# Side-chain swaps in an antibody Fv modelled against a bacterial DUF6916 domain-containing protein

The surface covered by the antibody Fv on its target, a bacterial DUF6916 domain-containing protein, consisted of β-strands and their adjoining loops. It presented aromatic and aliphatic side chains, interspersed with polar and charged groups. All structures and outcomes described here were computed, and no affinity measurement supports them.

Target sequence: MLEKVEKAMFEPHLGELFQLGSDDAALLQVKLVEVNSLGSKPQENELREPFSLVFKDEQEESLPQGIYALNHEKLGQLDIFLVPIGPAREDGFLYEAVFA

Starting Fv sequence: VH: EVQLVESGGGLVQPGGSLRLSCAASGYSIEDYPTHWVRQAPGKGLEWVGMILPVSGLIRFNPNFKDRFTISADTSKNTAYLQMNSLRAEDTAVYYCATGTPQTPDFHYWGQGTLVTVSS VL: DIQMTQSPSSLSASVGDRVTITCKSSQSISRDSTGTDLLAWYQQKPGKAPKLLIYWASRLASGVPSRFSGSGSGTDFTLTISSLQPEDFATYYCQQNYHMIYTFGQGTKVEIK

Modelled complex:
């Protein structure tokens, strides 16, 4: 279930490639480069520990912020809101998805 | 063209409530974060919080999360800031703002709406 | 919570001067030492909404004159106006958005000398 997305699902896949698509774009490969905790573990009435994922592409221009279909062989597909957070030092761009 | 228009400001007594509106045009608020930012007279900018309707993500400045709520009605292309238990220090101009496809930083701002909480 | 502290709080300058404003975060806002920081600069004139000048610490926003530049990383950031113009007398704010939590600096007022 998409509403049960948790940080632990992604930790084993740090450094792995995912496929990213949208209504308007061909599939694009991105690498999961960070899995971050954004706060305390959830209290009794909270859904989950807040976390973020950072992905890196190899493109010369950033993707616009928006909803993308993220695909992985082991995790399946989920829709995520990605925000471009800037060019990487060498090449490509970095993107963050925040789950709270 | 992208436009944001705040409304609903006015004079309210301490302990009262007020709902501000941010009517957007030129884009769908479902697909982009809408932010609330306030500025007390003669003071600096203070981020209040944001909503991203497509995912249901809401983020708050911790100073406000107990008294303020943020919501949206995508059928009206309008975001809302509900303010409760108002205090004199909540007197400010309240702006709504949003980014562009290229950056989440606030490129588009409304004109602001003044909230005065008189003691 | 990340706090942003600007220096100076105000300054007086003449047209043509080089102006430097600093912004310091209470903790690093960089993803790594080589990555881009989510640091923006805004200009605000009395009675107006703020205007975005710089994003990603150093990228000039559309329509902003090239005399504005941003630099820095991690915790220390700088806005520079290379040759101050009459329209540049305003208050300037830095802003971070680390993990979609936004914090403004307290502002720096640039006044005519």
């Amino acid at each position: 279930m998409l509403e049960k997305v948790e940080k632990a699902m992604f930790e084993p896949h740090l450094g792995e490639l995912f496929q990213l698509g949208s209504d308007d774009a061909a599939l694009l490969q991105v690498k999961l480069v960070e899995v971050n905790s954004l706060g305390s573990k959830p209290q009794e009435n909270e859904l989950r520990e807040p976390f973020s994922l950072v992905f890196k592409d190899e493109q010369e221009e950033s993707l616009p912020q928006g909803i993308y279909a993220l695909n992985h062989e082991k995790l399946g597909q989920l829709d995520i809101f990605l925000v471009p957070i800037g060019p990487a030092r060498e090449d490509g761009f970095l993107y963050e998805a925040v789950f709270a | 063209e992208v436009q944001l228009v705040e409304s609903g400001g006015g004079l309210v007594q301490p302990g009262g409530s007020l709902r501000l509106s941010c009517a957007a045009s030129g884009y769908s608020i479902e697909d982009y974060p809408t932010h609330w930012v306030r500025q007390a007279p003669g003071k600096g900018l203070e981020w209040v919080g944001m909503i991203l309707p497509v995912s249901g993500l809401i983020r708050f400045n911790p100073n406000f999360k107990d008294r303020f709520t943020i919501s949206a009605d995508t059928s009206k292309n309008t975001a809302y800031l509900q303010m409760n238990s108002l205090r004199a220090e909540d007197t400010a101009v309240y702006y709504c703002a949003t980014g562009t496809p290229q950056t989440p930083d606030f490129h588009y701002w409304g004109q602001g709406t003044l909230v005065t909480v008189s003691s | 919570d990340i706090q942003m502290t600007q220096s100076p709080s105000s300054l007086s300058a003449s047209v043509g001067d080089r102006v430097t404003i600093t912004c310091k975060s209470s903790q690093s806002i960089s993803r790594d030492s080589t990555g881009t920081d989510l640091l923006a600069w805004y200009q605000q004139k009395p009675g107006k909404a703020p205007k975005l000048l710089i994003y990603w610490a150093s990228r000039l926003a559309s329509g902003v004159p090239s005399r504005f530049s941003g630099s820095g990383s991690g915790t220390d950031f700088t806005l520079t106006i290379s040759s101050l113009q009459p329209e540049d007398f305003a208050t300037y704010y830095c802003q971070q958005n680390y993990h979609m939590i936004y914090t403004f600096g307290q502002g720096t007022k640039v006044e005519i000398k």

Binder residues carry the prefix H: (heavy chain) or L: (light chain), and target residues have no prefix. Numbering is sequential along each chain and follows no antibody scheme. Each step applied one or more swaps to the parent sequence, the best design up to that point, and was compared with it.

In the starting model, the heavy chain covered Pro64, Gln65, Ile67, Phe81, Val83 and Ala100. The light chain laid L:Trp56 across Pro84 to Pro87 and Phe93, placed L:Met100 on Val98, and engaged Glu96 through a salt bridge from L:Arg31 and a hydrogen bond from L:His99.

## Step 1: H:Y32H/H:P101N/L:T36N/L:H99N

The combination H:Y32H/H:P101N/L:T36N/L:H99N underperformed the starting sequence in silico. H:His32 hydrogen-bonded to Gln65 where the tyrosine had packed, and L:Asn36 traded packing on Gly86 and Pro87 for a bond to the Ile85 backbone. H:Asn101 kept its main-chain bond to Gln65 but left Pro64, while H:Thr100 lost its backbone bond to Gln65. L:Asn99 still touched Leu38 but no longer reached the target's Asn36 or Glu96. The new polar contacts apparently did not repay these losses, though no individual swap could be blamed.

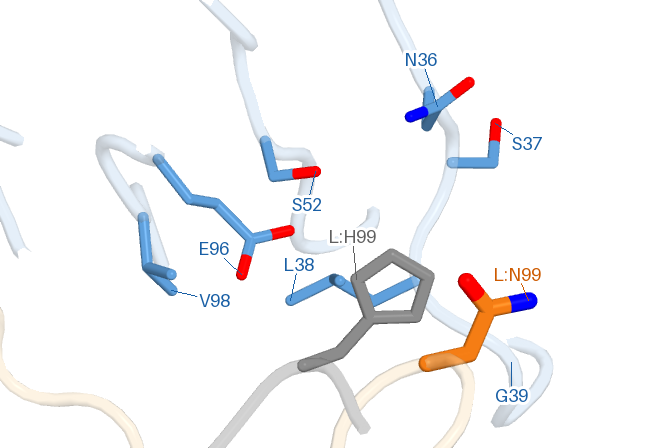
L:H99N is shown near target residues including Asn36, Leu38 and Glu96, with the old side chain gray, the new one orange and the target's residues blue. Each close-up shows one of several predicted models, with close polar atoms joined by dashes; a bond that most other predictions lack is treated as absent in the text.

## Step 2: H:P33L

With H:P33L, predicted binding was essentially unchanged, and the swap was not retained. The proline in CDR-H1 had rested on Phe81, whereas leucine found no stable partner. The H:Thr100 bond to Gln65 and the L:Thr36 contact with Pro87 also disappeared, suggesting that these interactions were dispensable in this setting.

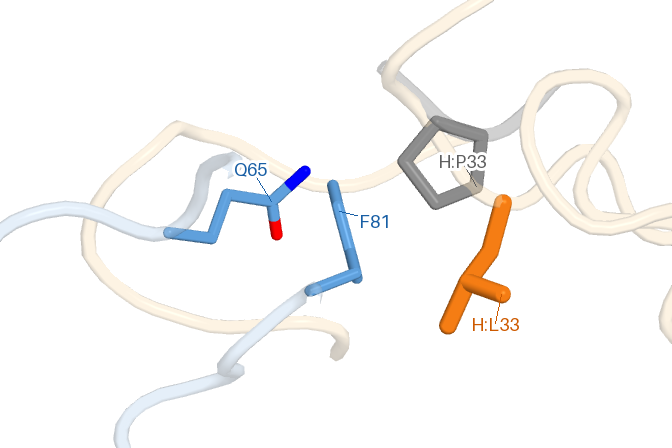
H:P33L is shown with Gln65 and Phe81 of the target.

## Step 3: L:T36D

Predicted binding was much weaker after L:T36D. The threonine in CDR-L1 had packed against Gly86 and Pro87, and aspartate retained only Pro87. That small change hardly explained so large a decline. One possible cause was the cost of stripping water from a carboxylate beside a largely nonpolar patch.

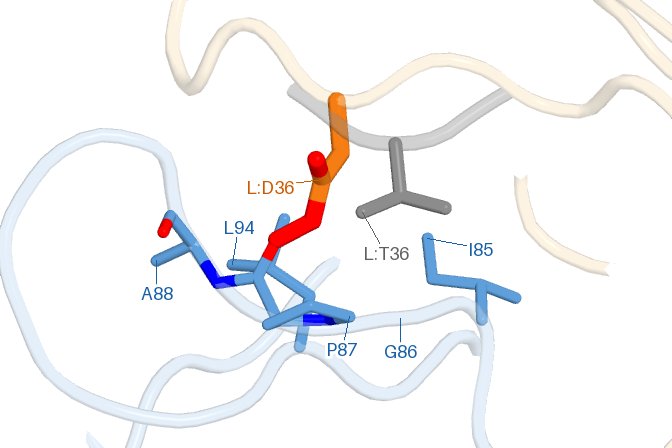
L:T36D is shown beside the target's Ile85, Gly86 and Pro87.

## Step 4: H:P101D/L:S33T/L:H99N/L:M100Y

H:P101D/L:S33T/L:H99N/L:M100Y underperformed the parent sequence by a wide margin in silico. Beforehand, H:Pro101 had contacted Pro64 and Gln65, L:Ser33 had bonded to Arg89, L:His99 had bonded to Glu96, and L:Met100 had lain against Val98. The variant could not be placed reliably on the target, so its contacts and the part played by each swap remained unknown.

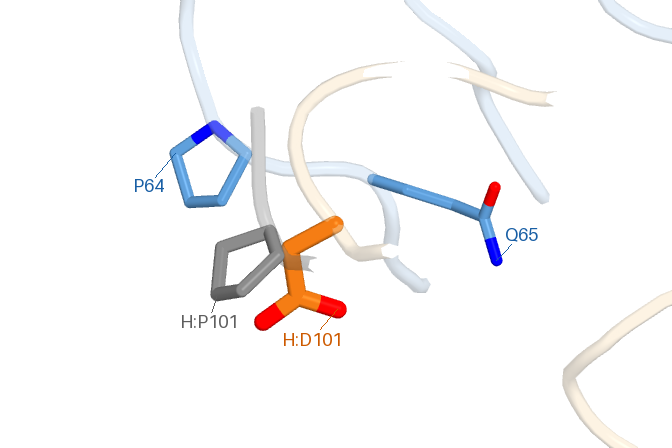
H:P101D is shown with the target's Pro64 and Gln65.

## Step 5: H:P101S

On its own, H:P101S gave weaker predicted binding. Serine preserved the main-chain hydrogen bond between CDR-H3 and Gln65 but gave up the packing on Pro64. The H:Thr100 bond to Gln65 and the L:Thr36 contact with Pro87 also vanished, although those losses had been tolerated in step 2. The proline ring itself therefore seemed to matter, perhaps because it both restrained the loop and offered a nonpolar face.

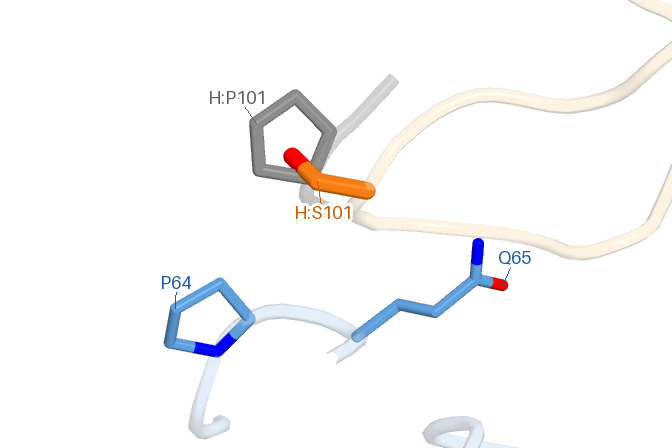
H:P101S is shown next to Pro64 and Gln65 of the target.

## Step 6: H:S55Q

H:S55Q outperformed the starting sequence in silico, and the variant became the parent sequence. The serine in CDR-H2 had made no lasting contact. Glutamine packed against Leu2 and Phe81 and hydrogen-bonded to the backbones of Phe81 and Val98. Its greater length probably brought an amide, able to donate and accept hydrogen bonds, to main-chain groups that serine could not reach. Elsewhere, L:Arg31 gained a backbone bond to Arg89.

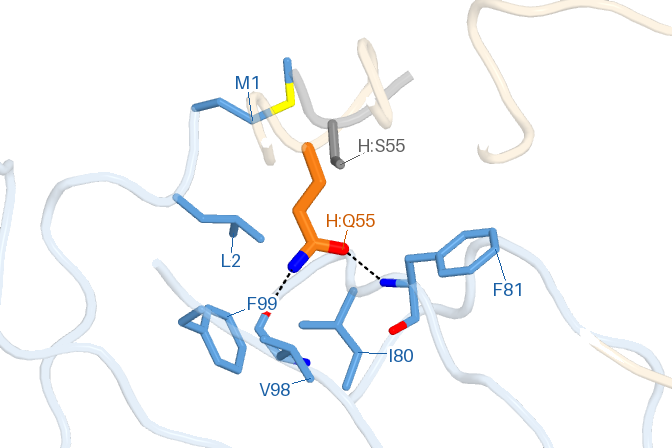
H:S55Q is shown among target residues including Leu2, Phe81 and Val98.

## Step 7: H:G99N

Against the new parent sequence, H:G99N underperformed in silico. The glycine in CDR-H3 had only grazed Gln65, and asparagine formed a hydrogen bond to it. However, the bonds from H:Thr100 to Gln65, H:Gln55 to Phe81 and L:Arg31 to Arg89 were lost. Making room for a side chain here may have shifted the fit of both chains.

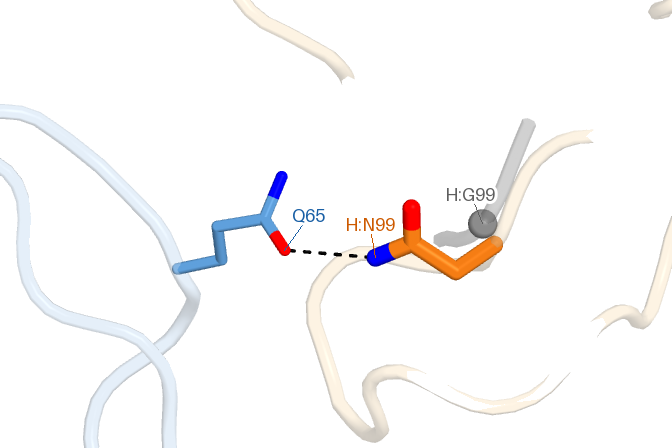
H:G99N is shown with the target's Gln65.

## Step 8: H:L57F

The swap H:L57F left predicted binding far weaker. Phenylalanine packed against Val98 and Ala100, as leucine had, but H:Gln55 lost its bond to the Phe81 backbone. A main-chain bond between L:Gly35 and Pro87, present in the parent sequence, also disappeared. The larger, rigid ring may have displaced CDR-H2, although the contacts did not fully account for the size of the effect.

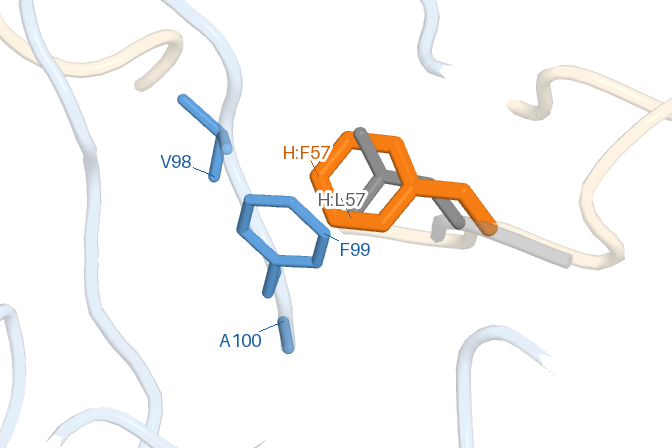
H:L57F is shown beside Val98, Phe99 and Ala100 of the target.

## Step 9: H:T103R

Weaker predicted binding followed H:T103R. This CDR-H3 position went from a marginal contact with Gln65 to a backbone hydrogen bond with it, and L:Thr36 gained a bond to the Pro87 backbone. Meanwhile the bonds from H:Gln55 to Phe81, L:Arg31 to Arg89 and L:Gly35 to Pro87 broke. As in step 7, an added bond to Gln65 appeared insufficient to offset disruption elsewhere.

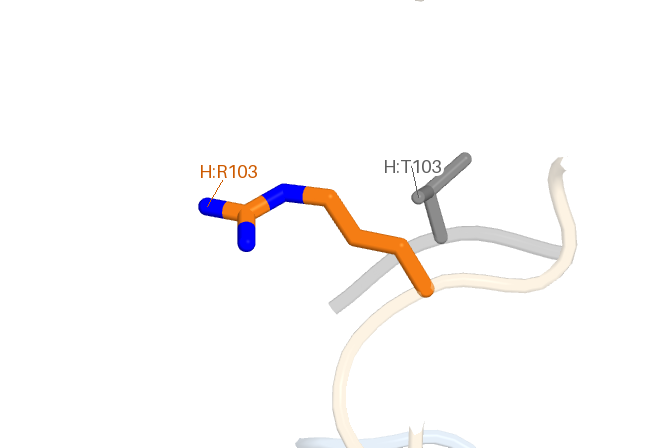
H:T103R is shown with no target residue close enough to be drawn.

## Step 10: H:L57V/L:S33R/L:W56Q/L:M100L

For H:L57V/L:S33R/L:W56Q/L:M100L, predicted binding was much weaker. In the parent sequence, H:Leu57 had touched Val98 and Ala100, L:Ser33 had engaged Glu34 and Leu94, and L:Met100 had covered Val83 and Val98. No dependable model of the new complex emerged. Removing the broad aromatic face of L:Trp56 from Pro84 to Pro87 and Phe93 was a plausible cause, but its effect could not be separated from the rest.

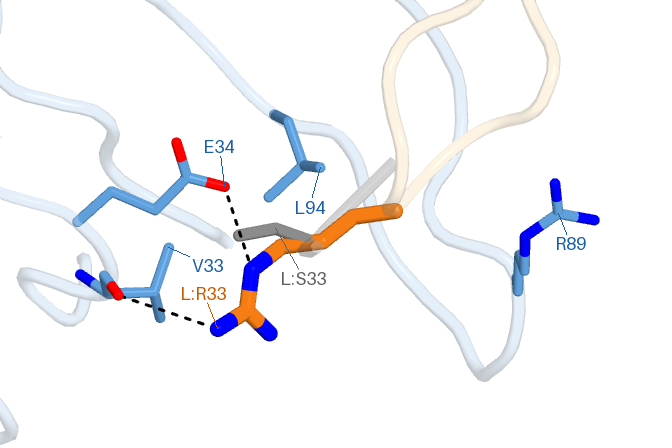
L:S33R is shown with the target's Val33, Glu34, Arg89 and Leu94.

## Step 11: L:D32Y

L:D32Y performed about as well as the parent sequence in silico and was not carried forward. The aspartate had made a backbone hydrogen bond to Arg89. Tyrosine instead packed on Val54, Ile85 and Glu96 and hydrogen-bonded to Glu96, while L:Met100 picked up Phe81. These gains were apparently cancelled elsewhere in CDR-L1, where L:Arg31 released Arg89 and both L:Gly35 and L:Thr36 lost their hold on Pro87.

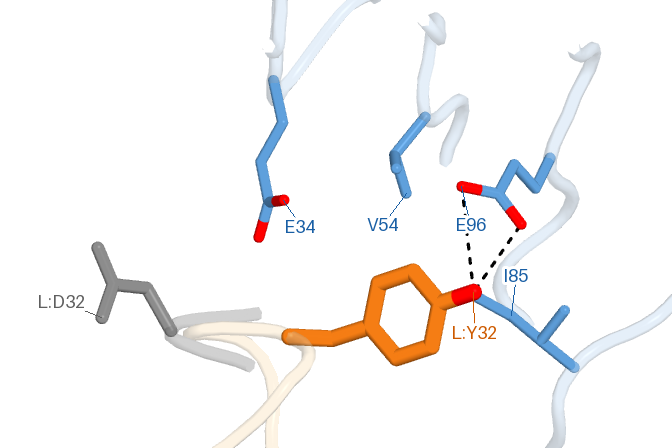
L:D32Y is shown with the target's Glu34, Val54, Ile85 and Glu96, the old binder being laid onto the new pose.

## Step 12: H:P101D/L:T34A/L:G35P/L:M100Y

In silico, H:P101D/L:T34A/L:G35P/L:M100Y underperformed markedly. H:Asp101 kept the main-chain bond to Gln65 and packed on Pro64, and L:Tyr100 covered Val83 and Val98 as methionine had. L:Ala34 gave up the threonine's packing on Ile85 and Leu94, merely brushing Arg89 and Leu94. L:Pro35, which has no backbone NH, lay against Pro87, Ala88 and Arg89 without the glycine's bond to Pro87. The bonds from H:Gln55 to Phe81 and L:Arg31 to Arg89 were also lost. H:P101D and L:M100Y had both appeared in step 4, but neither was tested alone.

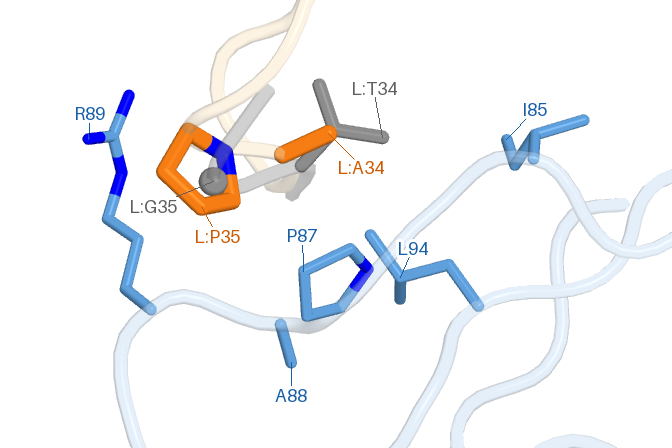
L:T34A/L:G35P is shown near Ile85, Pro87, Ala88, Arg89 and Leu94 of the target.

## Step 13: H:L52F/H:L57Y/H:T100H/L:W56Y

Predicted binding became far weaker with H:L52F/H:L57Y/H:T100H/L:W56Y. H:Phe52 added Ile67 to the existing Phe81 contact, and H:His100 kept the backbone bond to Gln65. L:Tyr56 bonded to the Pro84 backbone and still covered Ile85, Gly86 and Phe93, but not Pro87. H:Tyr57 exchanged Ala100 for Phe81 and bonded to the Val98 backbone, while H:Gln55 lost its bonds to Phe81 and Val98. An aromatic replacement for H:Leu57 may have crowded the glutamine, consistent with step 8, though the other swaps could have contributed.

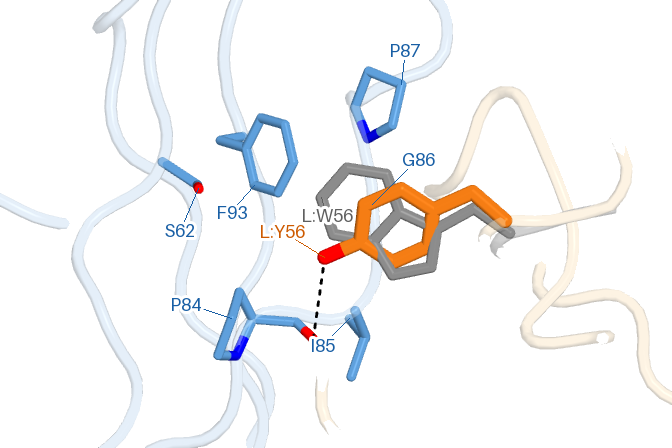
L:W56Y is shown with the target's Ser62, Pro84 to Pro87 and Phe93.

## Step 14: L:T36I

The L:T36I variant underperformed in silico. Isoleucine added Gly86 to the threonine's Pro87 contact, yet neighbouring L:Gly35 lost its main-chain bond to Pro87. The bonds from L:Arg31 to Arg89 and H:Gln55 to Phe81 went as well. Since aspartate had also been disfavored here, the position seemed to suit a small, uncharged side chain.

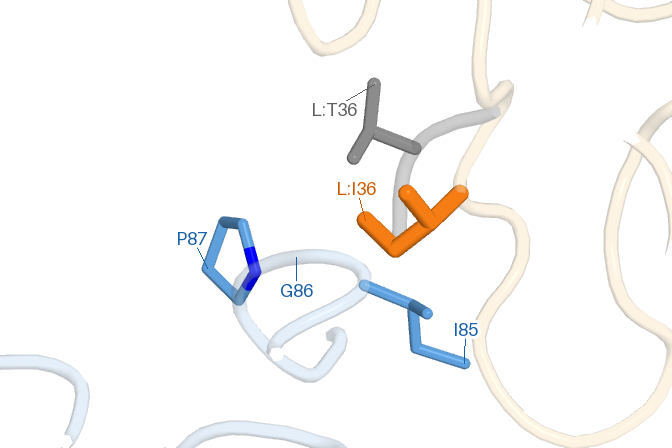
L:T36I is shown alongside Ile85, Gly86 and Pro87 of the target.

## Step 15: H:V54I/L:D32E/L:S33Y/L:G35E

Predicted binding was stronger with H:V54I/L:D32E/L:S33Y/L:G35E, and all four swaps entered the parent sequence. H:Ile54 stayed on Ile67. L:Tyr33 gave up the serine's hydrogen bonds to Glu34, but extended its packing from Glu34 and Leu94 to Val33 and formed a main-chain bond with Arg89. L:Glu35 kept the glycine's bond to Pro87 and also packed against that residue, which L:Thr36 ceased to touch. L:Glu32 retained the backbone bond to Arg89, though its negative charge lay near that of Glu34, and L:Met100 gained Phe81. Broader packing with backbone pairing intact may have explained the gain, but no swap could be credited individually.

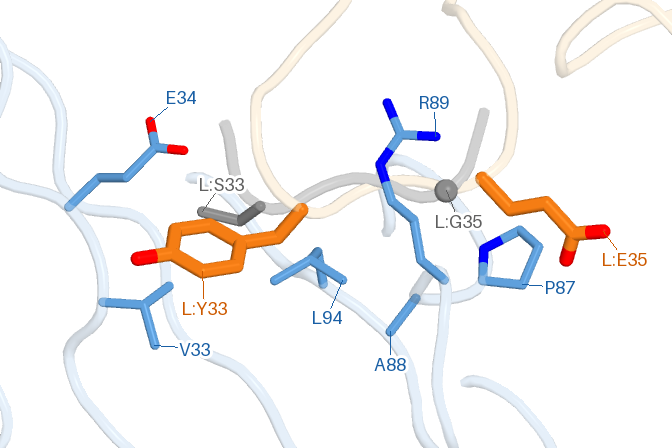
L:S33Y/L:G35E is shown with target residues including Val33, Glu34, Pro87, Arg89 and Leu94.

## Step 16: H:E30W/H:T100S/H:Q102M/L:E35L

H:E30W/H:T100S/H:Q102M/L:E35L roughly matched the parent sequence in silico and was not adopted. H:Trp30, like the glutamate before it, had no persistent partner, and H:Met102 remained peripheral, near Ser62 and Pro84. H:Ser100 and L:Leu35 preserved the backbone bonds to Gln65 and Pro87, respectively, which may explain why they were tolerated. Added packing of L:Leu35 on Arg89 and H:Asp31 on Ile67, and a bond from H:Tyr32 to Gln65, brought no net benefit.

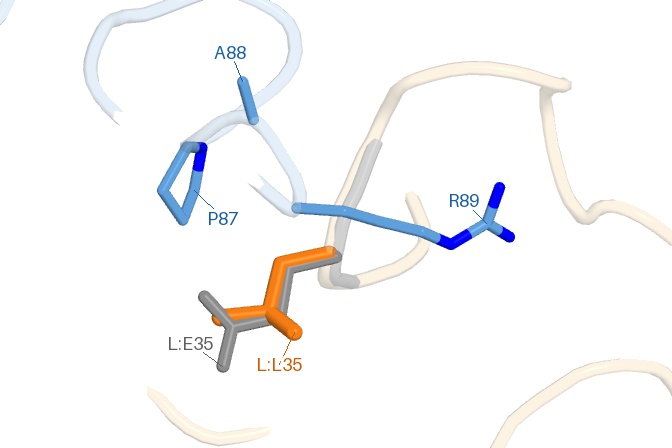
L:E35L is shown beside the target's Pro87, Ala88 and Arg89.

## Step 17: H:T100S/L:T34A/L:E35P/L:L38Q

Predicted binding held about level after H:T100S/L:T34A/L:E35P/L:L38Q, so the parent sequence stood. H:Ser100 kept the backbone bond to Gln65, and L:Gln38 packed on Ile85 as leucine had. L:Ala34 retained Leu94 but lost Ile85 and Arg89, while L:Pro35 left Pro87 to rest on Arg89. Better electrostatics may have compensated, because L:Arg31 gained a salt bridge to Glu34 and L:Glu32 no longer sat close to that carboxylate.

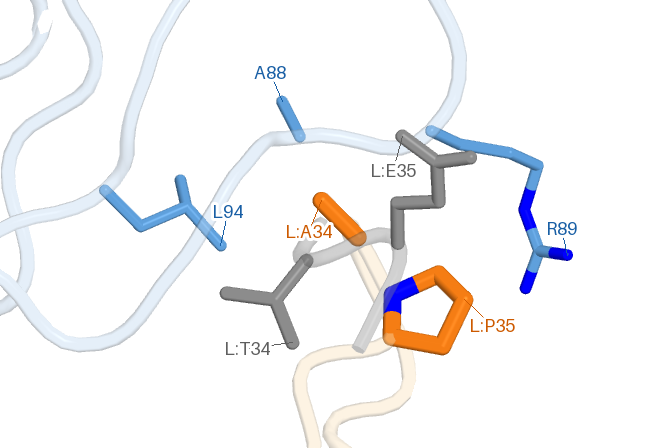
L:T34A/L:E35P is shown with the target's Ala88, Arg89 and Leu94, the old binder being laid onto the new pose.

## The resulting design: H:V54I/H:S55Q/L:D32E/L:S33Y/L:G35E

The best design overall combined the swaps of steps 6 and 15. It far outperformed the starting sequence in silico, and its interface was modelled with confidence.

Final Fv sequence: VH: EVQLVESGGGLVQPGGSLRLSCAASGYSIEDYPTHWVRQAPGKGLEWVGMILPIQGLIRFNPNFKDRFTISADTSKNTAYLQMNSLRAEDTAVYYCATGTPQTPDFHYWGQGTLVTVSS VL: DIQMTQSPSSLSASVGDRVTITCKSSQSISREYTETDLLAWYQQKPGKAPKLLIYWASRLASGVPSRFSGSGSGTDFTLTISSLQPEDFATYYCQQNYHMIYTFGQGTKVEIK

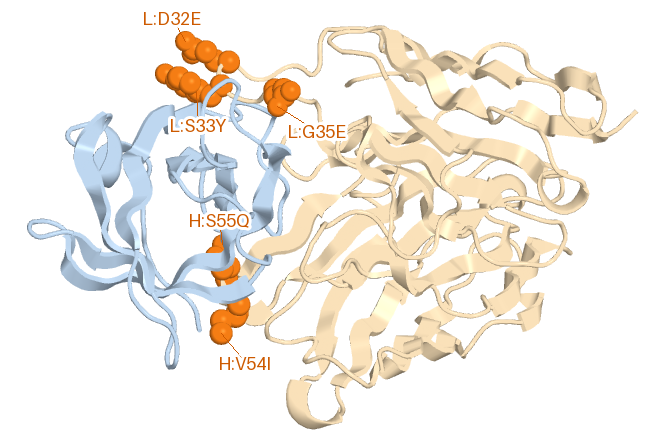
The whole final complex is shown with the target in pale blue, the binder in pale orange and the side chains that differ from the start as orange spheres.

## What the predictions favored at this surface

On the heavy chain, the predictions favored a long, neutral hydrogen-bonding side chain, H:Gln55, reaching the backbones of Phe81 and Val98. This was the only improvement traced to a single swap. Aliphatic residues surrounded it, with H:Leu52 on Phe81, H:Ile54 on Ile67 and H:Leu57 on Val98 and Ala100. Opposite Pro64 and Gln65, the rigid H:Pro101 was preferred to serine.

On the light chain, the favored design paired the CDR-L1 backbone with Pro87 and Arg89 and set the aromatic L:Tyr33 against Val33, Glu34 and Leu94. It also kept the large ring of L:Trp56 over Pro84 to Pro87, the nonpolar L:Met100 on Phe81 and Val98, and L:Arg31 and L:His99 as partners for Glu96, although none of these was tested in isolation.

The predictions disfavored phenylalanine in place of H:Leu57, aspartate or isoleucine in place of L:Thr36, and the larger polar residues tried at H:Gly99 and H:Thr103. Extra contacts were a poor guide on their own, and every variant seen to lose the bond between H:Gln55 and the Phe81 backbone had weaker predicted binding. The predictions favored adding reach and packing only where the existing backbone hydrogen bonds largely survived.